Client: My target is a DUF5659 domain-containing protein from the Patescibacteria group: MFMNQEVLNVNDYFRSSDLCLVTVLSLFFPIESIDKQPSGKAFLLFRKNNEGFEDILKKYWARQLSIEPQQFFSQLKIIKARIYSEE

The starting minibinder is: SIEDVEKEYARRQLELFKDFAKEFDRLFDKFGKKDKKKLDKEFDKLDKKFMKEAKKLKAEYEKKLKKEKKKEKKKS

The predicted pose of the binder on its target:
Amino acid sequence: MFMNQEVLNVNDYFRSSDLCLVTVLSLFFPIESIDKQPSGKAFLLFRKNNEGFEDILKKYWARQLSIEPQQFFSQLKIIKARIYSEE
Amino acid sequence: SIEDVEKEYARRQLELFKDFAKEFDRLFDKFGKKDKKKLDKEFDKLDKKFMKEAKKLKAEYEKKLKKEKKKEKKKS
């Protein structure tokens, strides 16, 4: 039972420090947490089991995802401000 | 095709977003906690530049999409 739950629960998070990518993802899915390294580099974590998560990520990498520009710009500001405050 | 036009738009938009994110990050690092007034000024310039470029990309996309729809009409 624990082995099955650990396998189902292990690496349940997508983790990235790519500002553009995490900004796009945060428009569709909640940010689970922010992991700020001692170097100052910040990683945003998202649960992989969010409905449609893999579909959005695949579209992003395939360059098939389009976003309303003002929505992206506003969200980028929010993300950066949030990362900055996590010091 | 219509699909190809949509894919090209998404591709070019993503490149624009990546460029914007880089410039925003640089400005934030340079002026973030040090000079908020100057950051706001530079950010406004960047926002205006980005929105102008985004509008240009959208207009190009709409023009190409119109052409593809015209081709579909000629086939019928």
């Amino acid at each position: 039972m624990f082995m099955n739950q650990e396998v189902l629960n292990v690496n349940d998070y997508f983790r990235s420090s790519d500002l553009c990518l995490v900004t796009v993802l945060s428009l569709f899915f909640p940010i689970e947490s922010i992991d700020k390294q001692p170097s100052g580099k910040a990683f945003l974590l998202f649960r992989k089991n969010n409905e449609g998560f893999e579909d959005i990520l695949k579209k992003y990498w395939a360059r098939q995802l389009s976003i309303e520009p003002q929505q992206f710009f506003s969200q980028l500001k929010i993300i950066k401000a949030r990362i900055y405050s996590e010091e | 095709s219509i699909e190809d036009v949509e894919k090209e738009y998404a591709r070019r938009q993503l490149e624009l977003f990546k460029d914007f994110a880089k410039e925003f990050d640089r400005l934030f690092d340079k002026f973030g906690k040090k000079d908020k007034k100057k950051l706001d000024k530079e950010f406004d310039k960047l926002d205006k530049k980005f929105m102008k470029e985004a509008k240009k990309l959208k207009a190009e996309y709409e023009k190409k999409l119109k052409k593809e729809k015209k081709k579909e009409k000629k086939k019928s």

How does it sit?

Consultant: All structures and binding effects here are computed predictions rather than measurements. The binder's first helix lies across the target's Arg63 to Ile67 loop and the helix from Pro69 to Tyr84. Its second helix meets target Pro69, Gln70 and Phe73.

Client: Is Lys7→Glu with Phe17→Gln, both in the binder's first helix, favourable or unfavourable?

Consultant: Strongly unfavourable, as predicted. Position 7 loses target Gln64. Phe17 lies against target Ile67, Pro69 and Phe72, while glutamine keeps only Phe72. A polar group probably suits that oily patch poorly, though either substitution could be responsible.

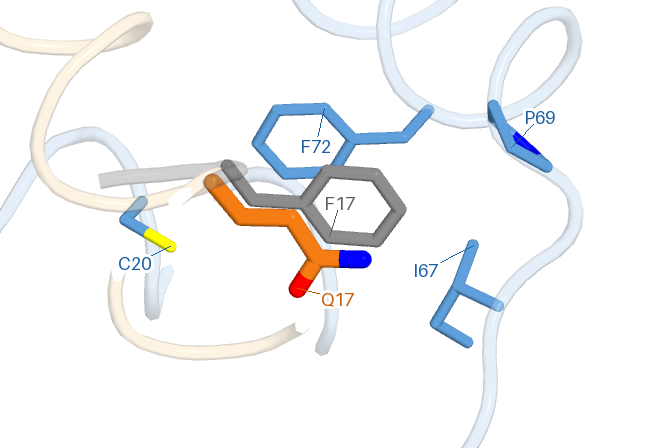
Phe17→Gln near target Ile67, Pro69 and Phe72, with the old side chain gray, the new orange and target residues blue. The close-ups each come from a single predicted structure, whose polar contacts are dashed; the text follows the consensus of the predictions, so the two can differ.

Client: Is Leu14→Ile with Phe24→Tyr expected to increase affinity?

Consultant: No change is expected. Ile14 still meets target Tyr60, and Tyr24 keeps target Leu76, Lys77 and Lys80. Similar side chains apparently do similar jobs.

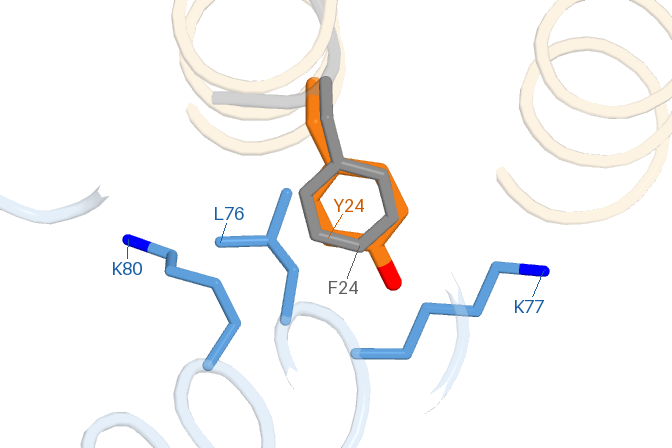
Phe24→Tyr beside target Leu76, Lys77 and Lys80.

Client: Is Met51→Asn, in the second helix, bad news for binding?

Consultant: The predicted news is neutral. Methionine rests against target Pro69 and Gln70, whereas asparagine hydrogen-bonds to Gln70, perhaps an even trade.

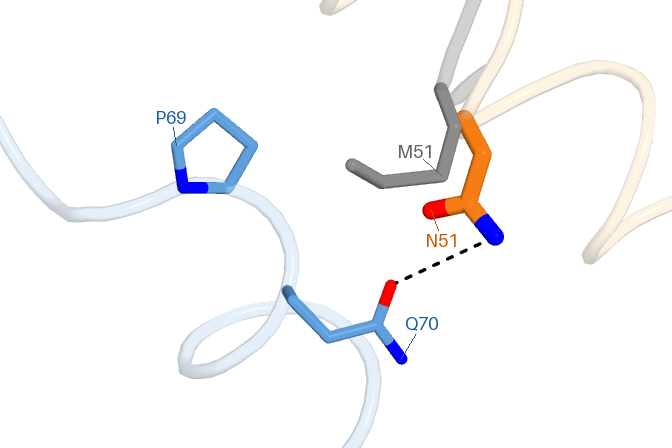
Met51→Asn beside target Pro69 and Gln70.

Client: Which way does Asp29→Arg with Ala54→Arg go?

Consultant: It is predicted to be very unfavourable. Asp29 only grazes target Lys80, and Ala54 sits against target Pro69. Arginine might repel the former or crowd the latter, but the variant cannot be placed reliably, so that is conjecture.

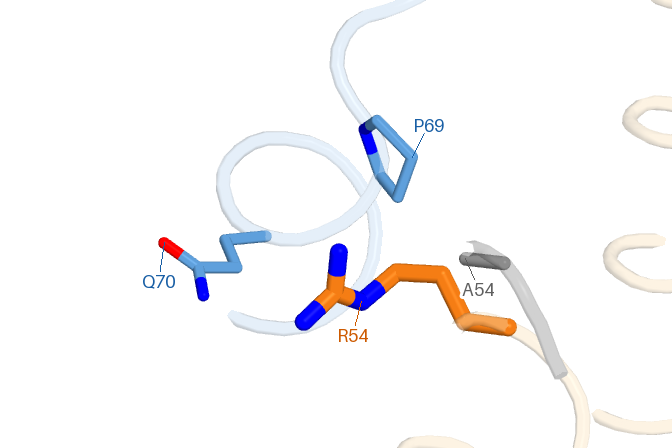
Ala54→Arg near target Pro69 and Gln70.

Client: Should Phe17→Met alone raise affinity?

Consultant: No, a decrease is expected. Methionine keeps target Ile67 and Phe72 but loses Pro69, and neighbouring contacts shift. With the glutamine variant, this suggests the patch prefers a broad aromatic ring.

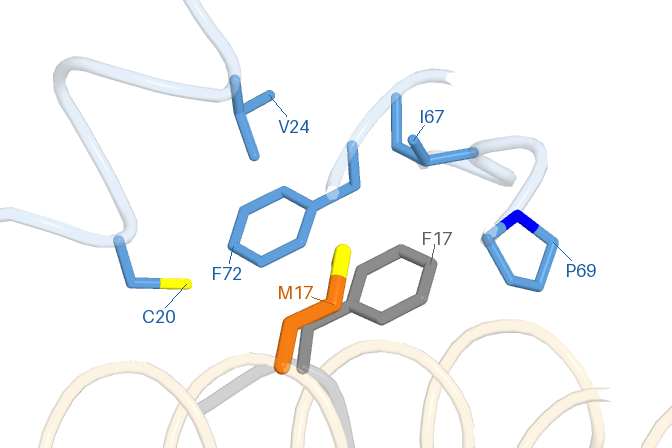
Phe17→Met among target Ile67, Pro69 and Phe72.

Client: Does Lys7→Glu with Gln13→Asp hurt?

Consultant: Yes, predicted binding suffers badly. Glu7 gives up target Gln64 and just brushes Arg63. Gln13 lies along target Ser66 and Ile67, hydrogen-bonding to the Ile67 backbone; aspartate loses that bond, plausibly being too short. Neither substitution is tested alone.

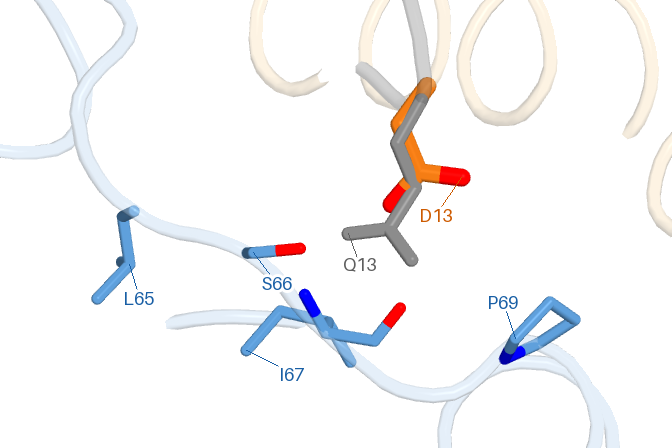
Gln13→Asp beside target Ser66, Ile67 and Pro69.

Client: Is Ala10→Glu with Ala21→Tyr favourable?

Consultant: The prediction is heavily unfavourable. These alanines nestle against target Gln64 and Leu76, respectively. Larger side chains may not fit, but no dependable bound arrangement emerges to show it.

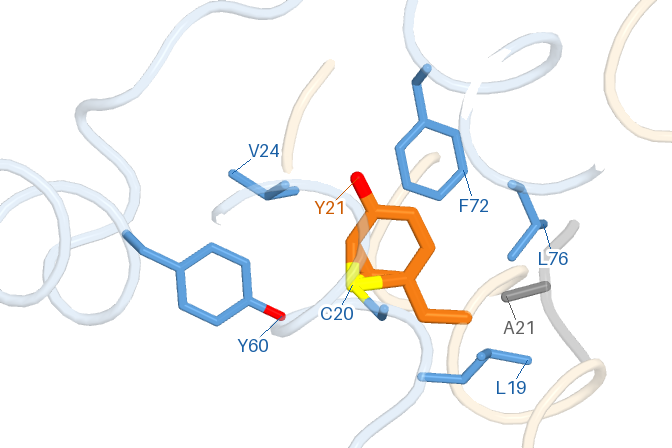
Ala21→Tyr near target Leu19, Cys20 and Leu76.

Client: Would you expect more affinity from Ala21→Pro with Asp25→Val?

Consultant: No, I expect far less. Pro21 adds target Leu19 and Cys20 to its Leu76 contact, but proline tends to distort helices. Val25 forfeits the salt bridge to target Lys80 and hardly reaches Leu19. Either cost could outweigh the additions.

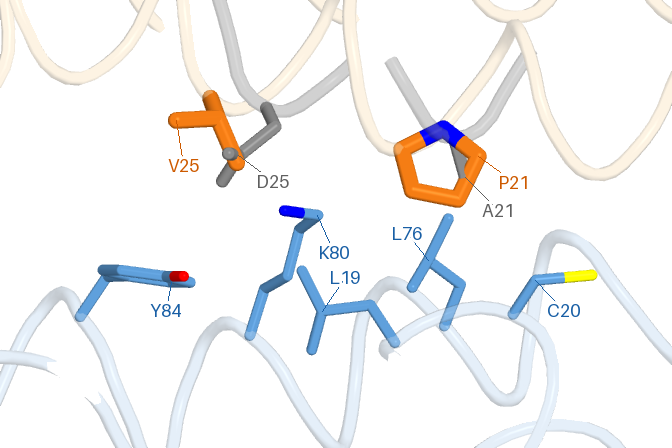
Ala21→Pro and Asp25→Val near target Leu19, Cys20, Leu76 and Lys80.

Client: Is Lys18→Leu bad news?

Consultant: No, it is modelled as neutral. Both side chains touch target Cys20. Leucine removes a positive charge near target Arg63, so that repulsion seems to cost little.

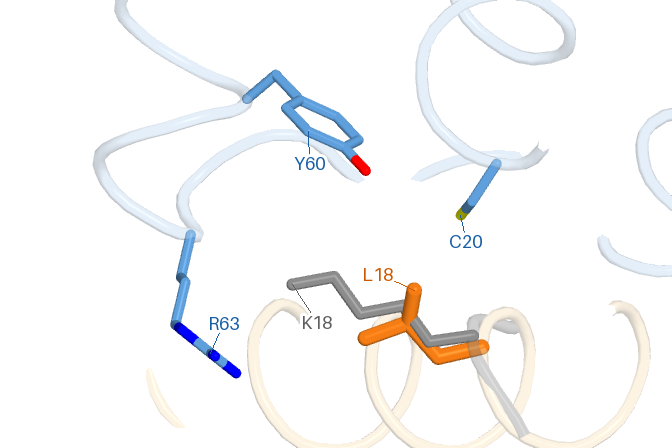
Lys18→Leu near target Cys20, Tyr60 and Arg63.

Client: How would you rate Phe17→Pro with Asp47→Phe?

Consultant: Highly unfavourable in the prediction, with no trustworthy placement. Proline removes the ring covering target Ile67, Pro69 and Phe72 and may kink the first helix. The effect of replacing Asp47, which adjoins target Phe73, cannot be separated.

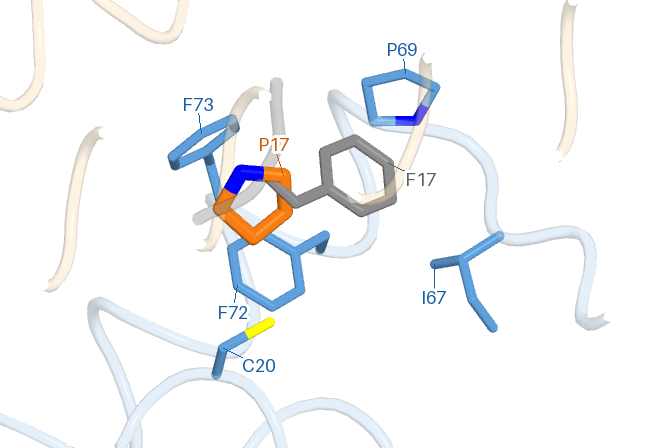
Phe17→Pro near target Ile67, Pro69 and Phe72.

Client: Might Phe17→Pro with Phe50→Ser increase affinity?

Consultant: No, a large decrease is expected, and the binding geometry is again uncertain. Phe50 normally covers target Pro69 and Phe73 from the second helix, so both helices lose a ring that probably shields this hydrophobic surface.

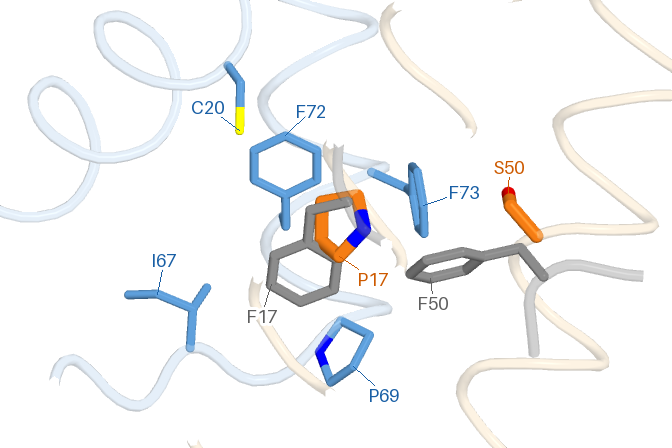
Phe17→Pro and Phe50→Ser around target Pro69, Phe72 and Phe73.

Client: Does binding suffer with Phe43→Val?

Consultant: No, good news: predicted binding rises. Phe43 only skims target Phe73, while valine settles against target Lys77, and binder Phe50 now reaches target Phe72. The smaller residue may let the second helix seat better. This becomes the working design.

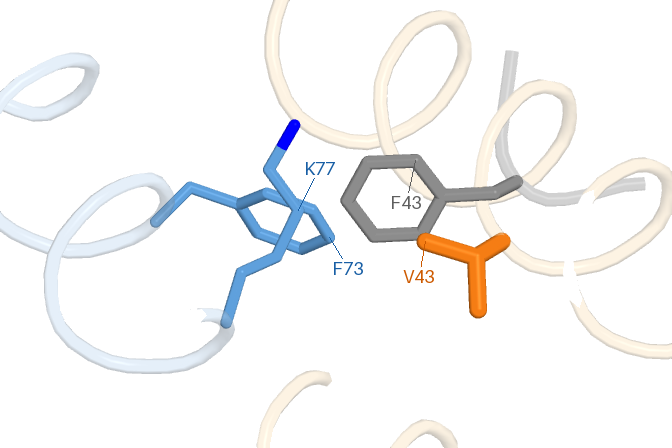
Phe43→Val beside target Phe73 and Lys77.

Client: On that design, is Lys7→His with Glu15→Gln favourable or unfavourable?

Consultant: Neither; it computes as neutral. Lys7 is only loosely in touch here, and histidine sits more firmly against target Gln64. Gln15 loses glutamate's salt bridge to target Arg63. The effects may cancel, or both be small.

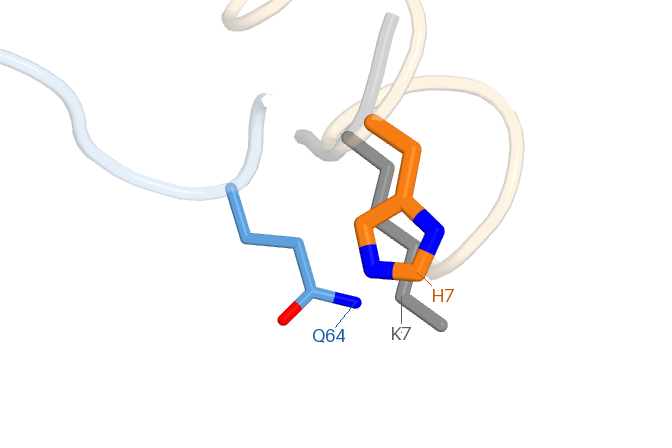
Lys7→His beside target Gln64.

Client: Is a gain in affinity expected from Lys18→Arg?

Consultant: No change is expected. Arginine keeps target Cys20, while binder Glu15 loses its bridge to target Arg63. With leucine also neutral, position 18 looks permissive.

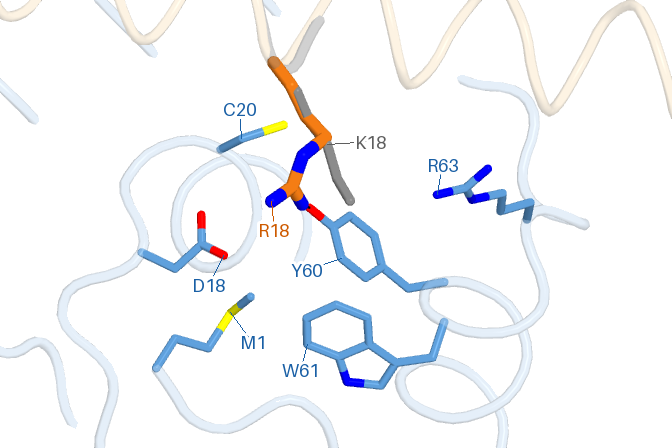
Lys18→Arg near target Cys20, Tyr60 and Arg63.

Client: Is Lys7→Gln with Asp47→Glu harmful?

Consultant: No, predicted binding improves, and this becomes the working design. Gln7, like lysine, stays marginal near target Arg63 and Gln64. Glu47 keeps the contact with target Phe73 and the salt bridge to Lys77 that aspartate has by now, adding a hydrogen bond to Gln70. Its longer reach is a plausible explanation, though the pair is not separated.

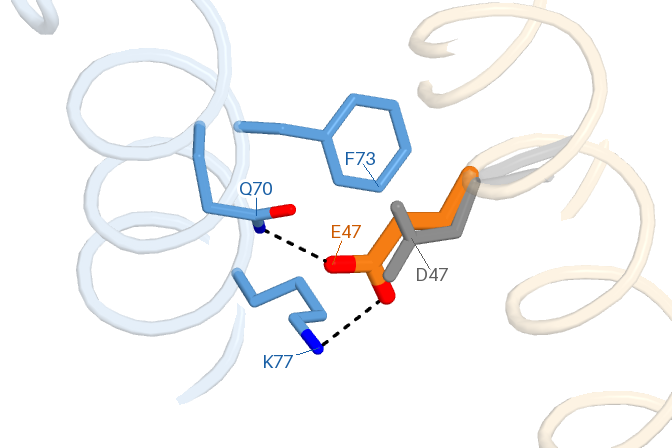
Asp47→Glu among target Gln70, Phe73 and Lys77.

Client: What is the verdict on Arg26→Lys with Val43→Phe?

Consultant: Unfavourable, by prediction. Neither residue at 26 engages the target consistently. Restoring Phe43 swaps the contact with target Lys77 for a glancing one with Phe73, and binder Glu15's salt bridge also goes.

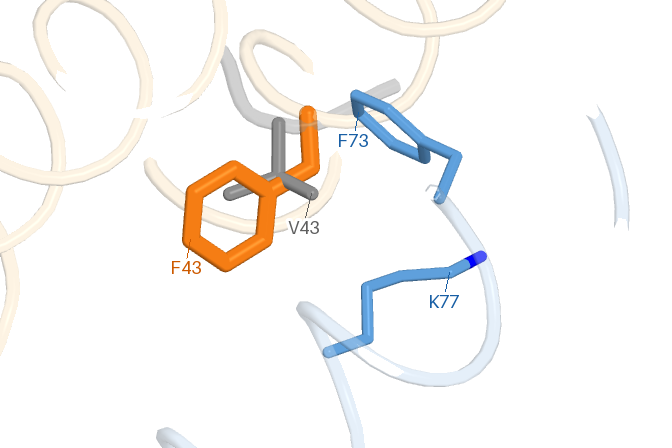
Val43→Phe beside target Phe73 and Lys77.

Client: Should Val43→Phe with Lys48→Ala bind more tightly?

Consultant: No, weaker binding is expected. Position 48 has no lasting hold on the target either way, and position 43 again loses target Lys77. Given valine's gain on its own, phenylalanine is the likely cause.

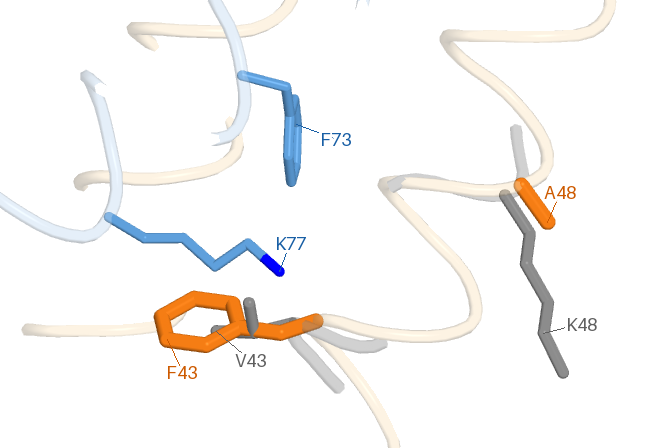
Val43→Phe, from the variant with Lys48→Ala, near target Phe73 and Lys77.

Client: Is Glu15→Met with Gly32→Lys bad news?

Consultant: No, predicted binding is about level. Met15 abandons the bridge to target Arg63. Where glycine scarcely meets target Tyr84, Lys32 leans on it and pairs with target Glu87, but binder Lys33 loses Tyr84. This looks like an exchange of contacts.

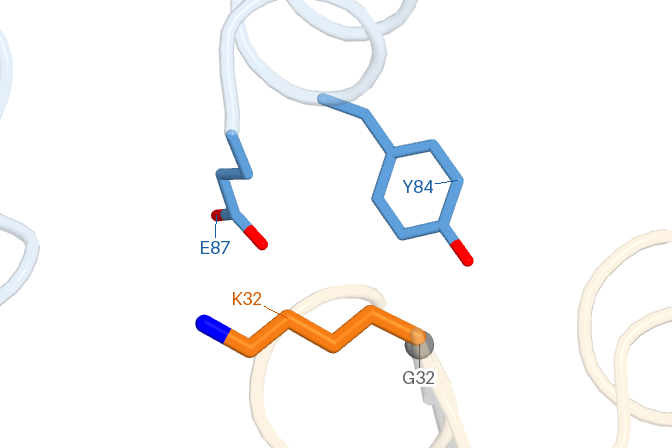
Gly32→Lys beside target Tyr84 and Glu87.

Client: Which design is best overall, and what does this target want?

Consultant: The best carries Lys7→Gln, Phe43→Val and Asp47→Glu, and is predicted to bind far better than the start, with a confidently modelled interface: SIEDVEQEYARRQLELFKDFAKEFDRLFDKFGKKDKKKLDKEVDKLEKKFMKEAKKLKAEYEKKLKKEKKKEKKKS

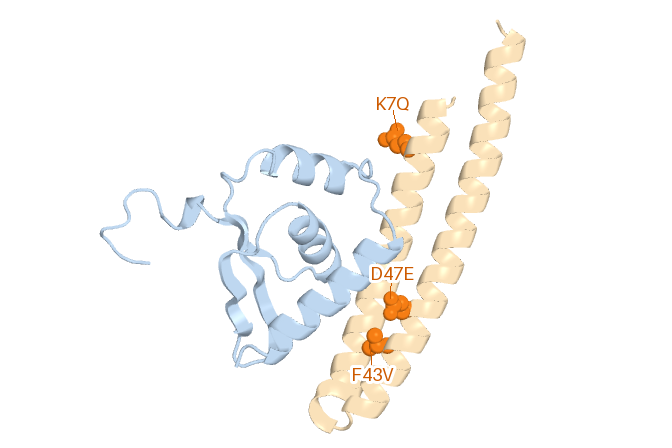
The final complex, target pale blue and binder pale orange, with side chains differing from the start as orange spheres.

The predictions favour an aromatic core, with binder Phe17 and Phe50 over the target's Ile67, Pro69, Phe72 and Phe73 patch, and phenylalanine or tyrosine at 24 along target Leu76, Lys77 and Lys80. Valine suits position 43 better than phenylalanine.

Around that core, they favour keeping polar partners: binder Gln13 for the target's Ile67 backbone, Asp25 for target Lys80, and Glu47 for target Gln70 and Lys77. The evidence for these comes from paired substitutions, as does the case for small residues at binder positions 10, 21 and 54.

Binder positions 15, 18 and 51 appear tolerant. The predictions argue against replacing the ring at 17 and, less cleanly, against glutamate at 7, proline within the first helix, and bulk where alanines meet the target.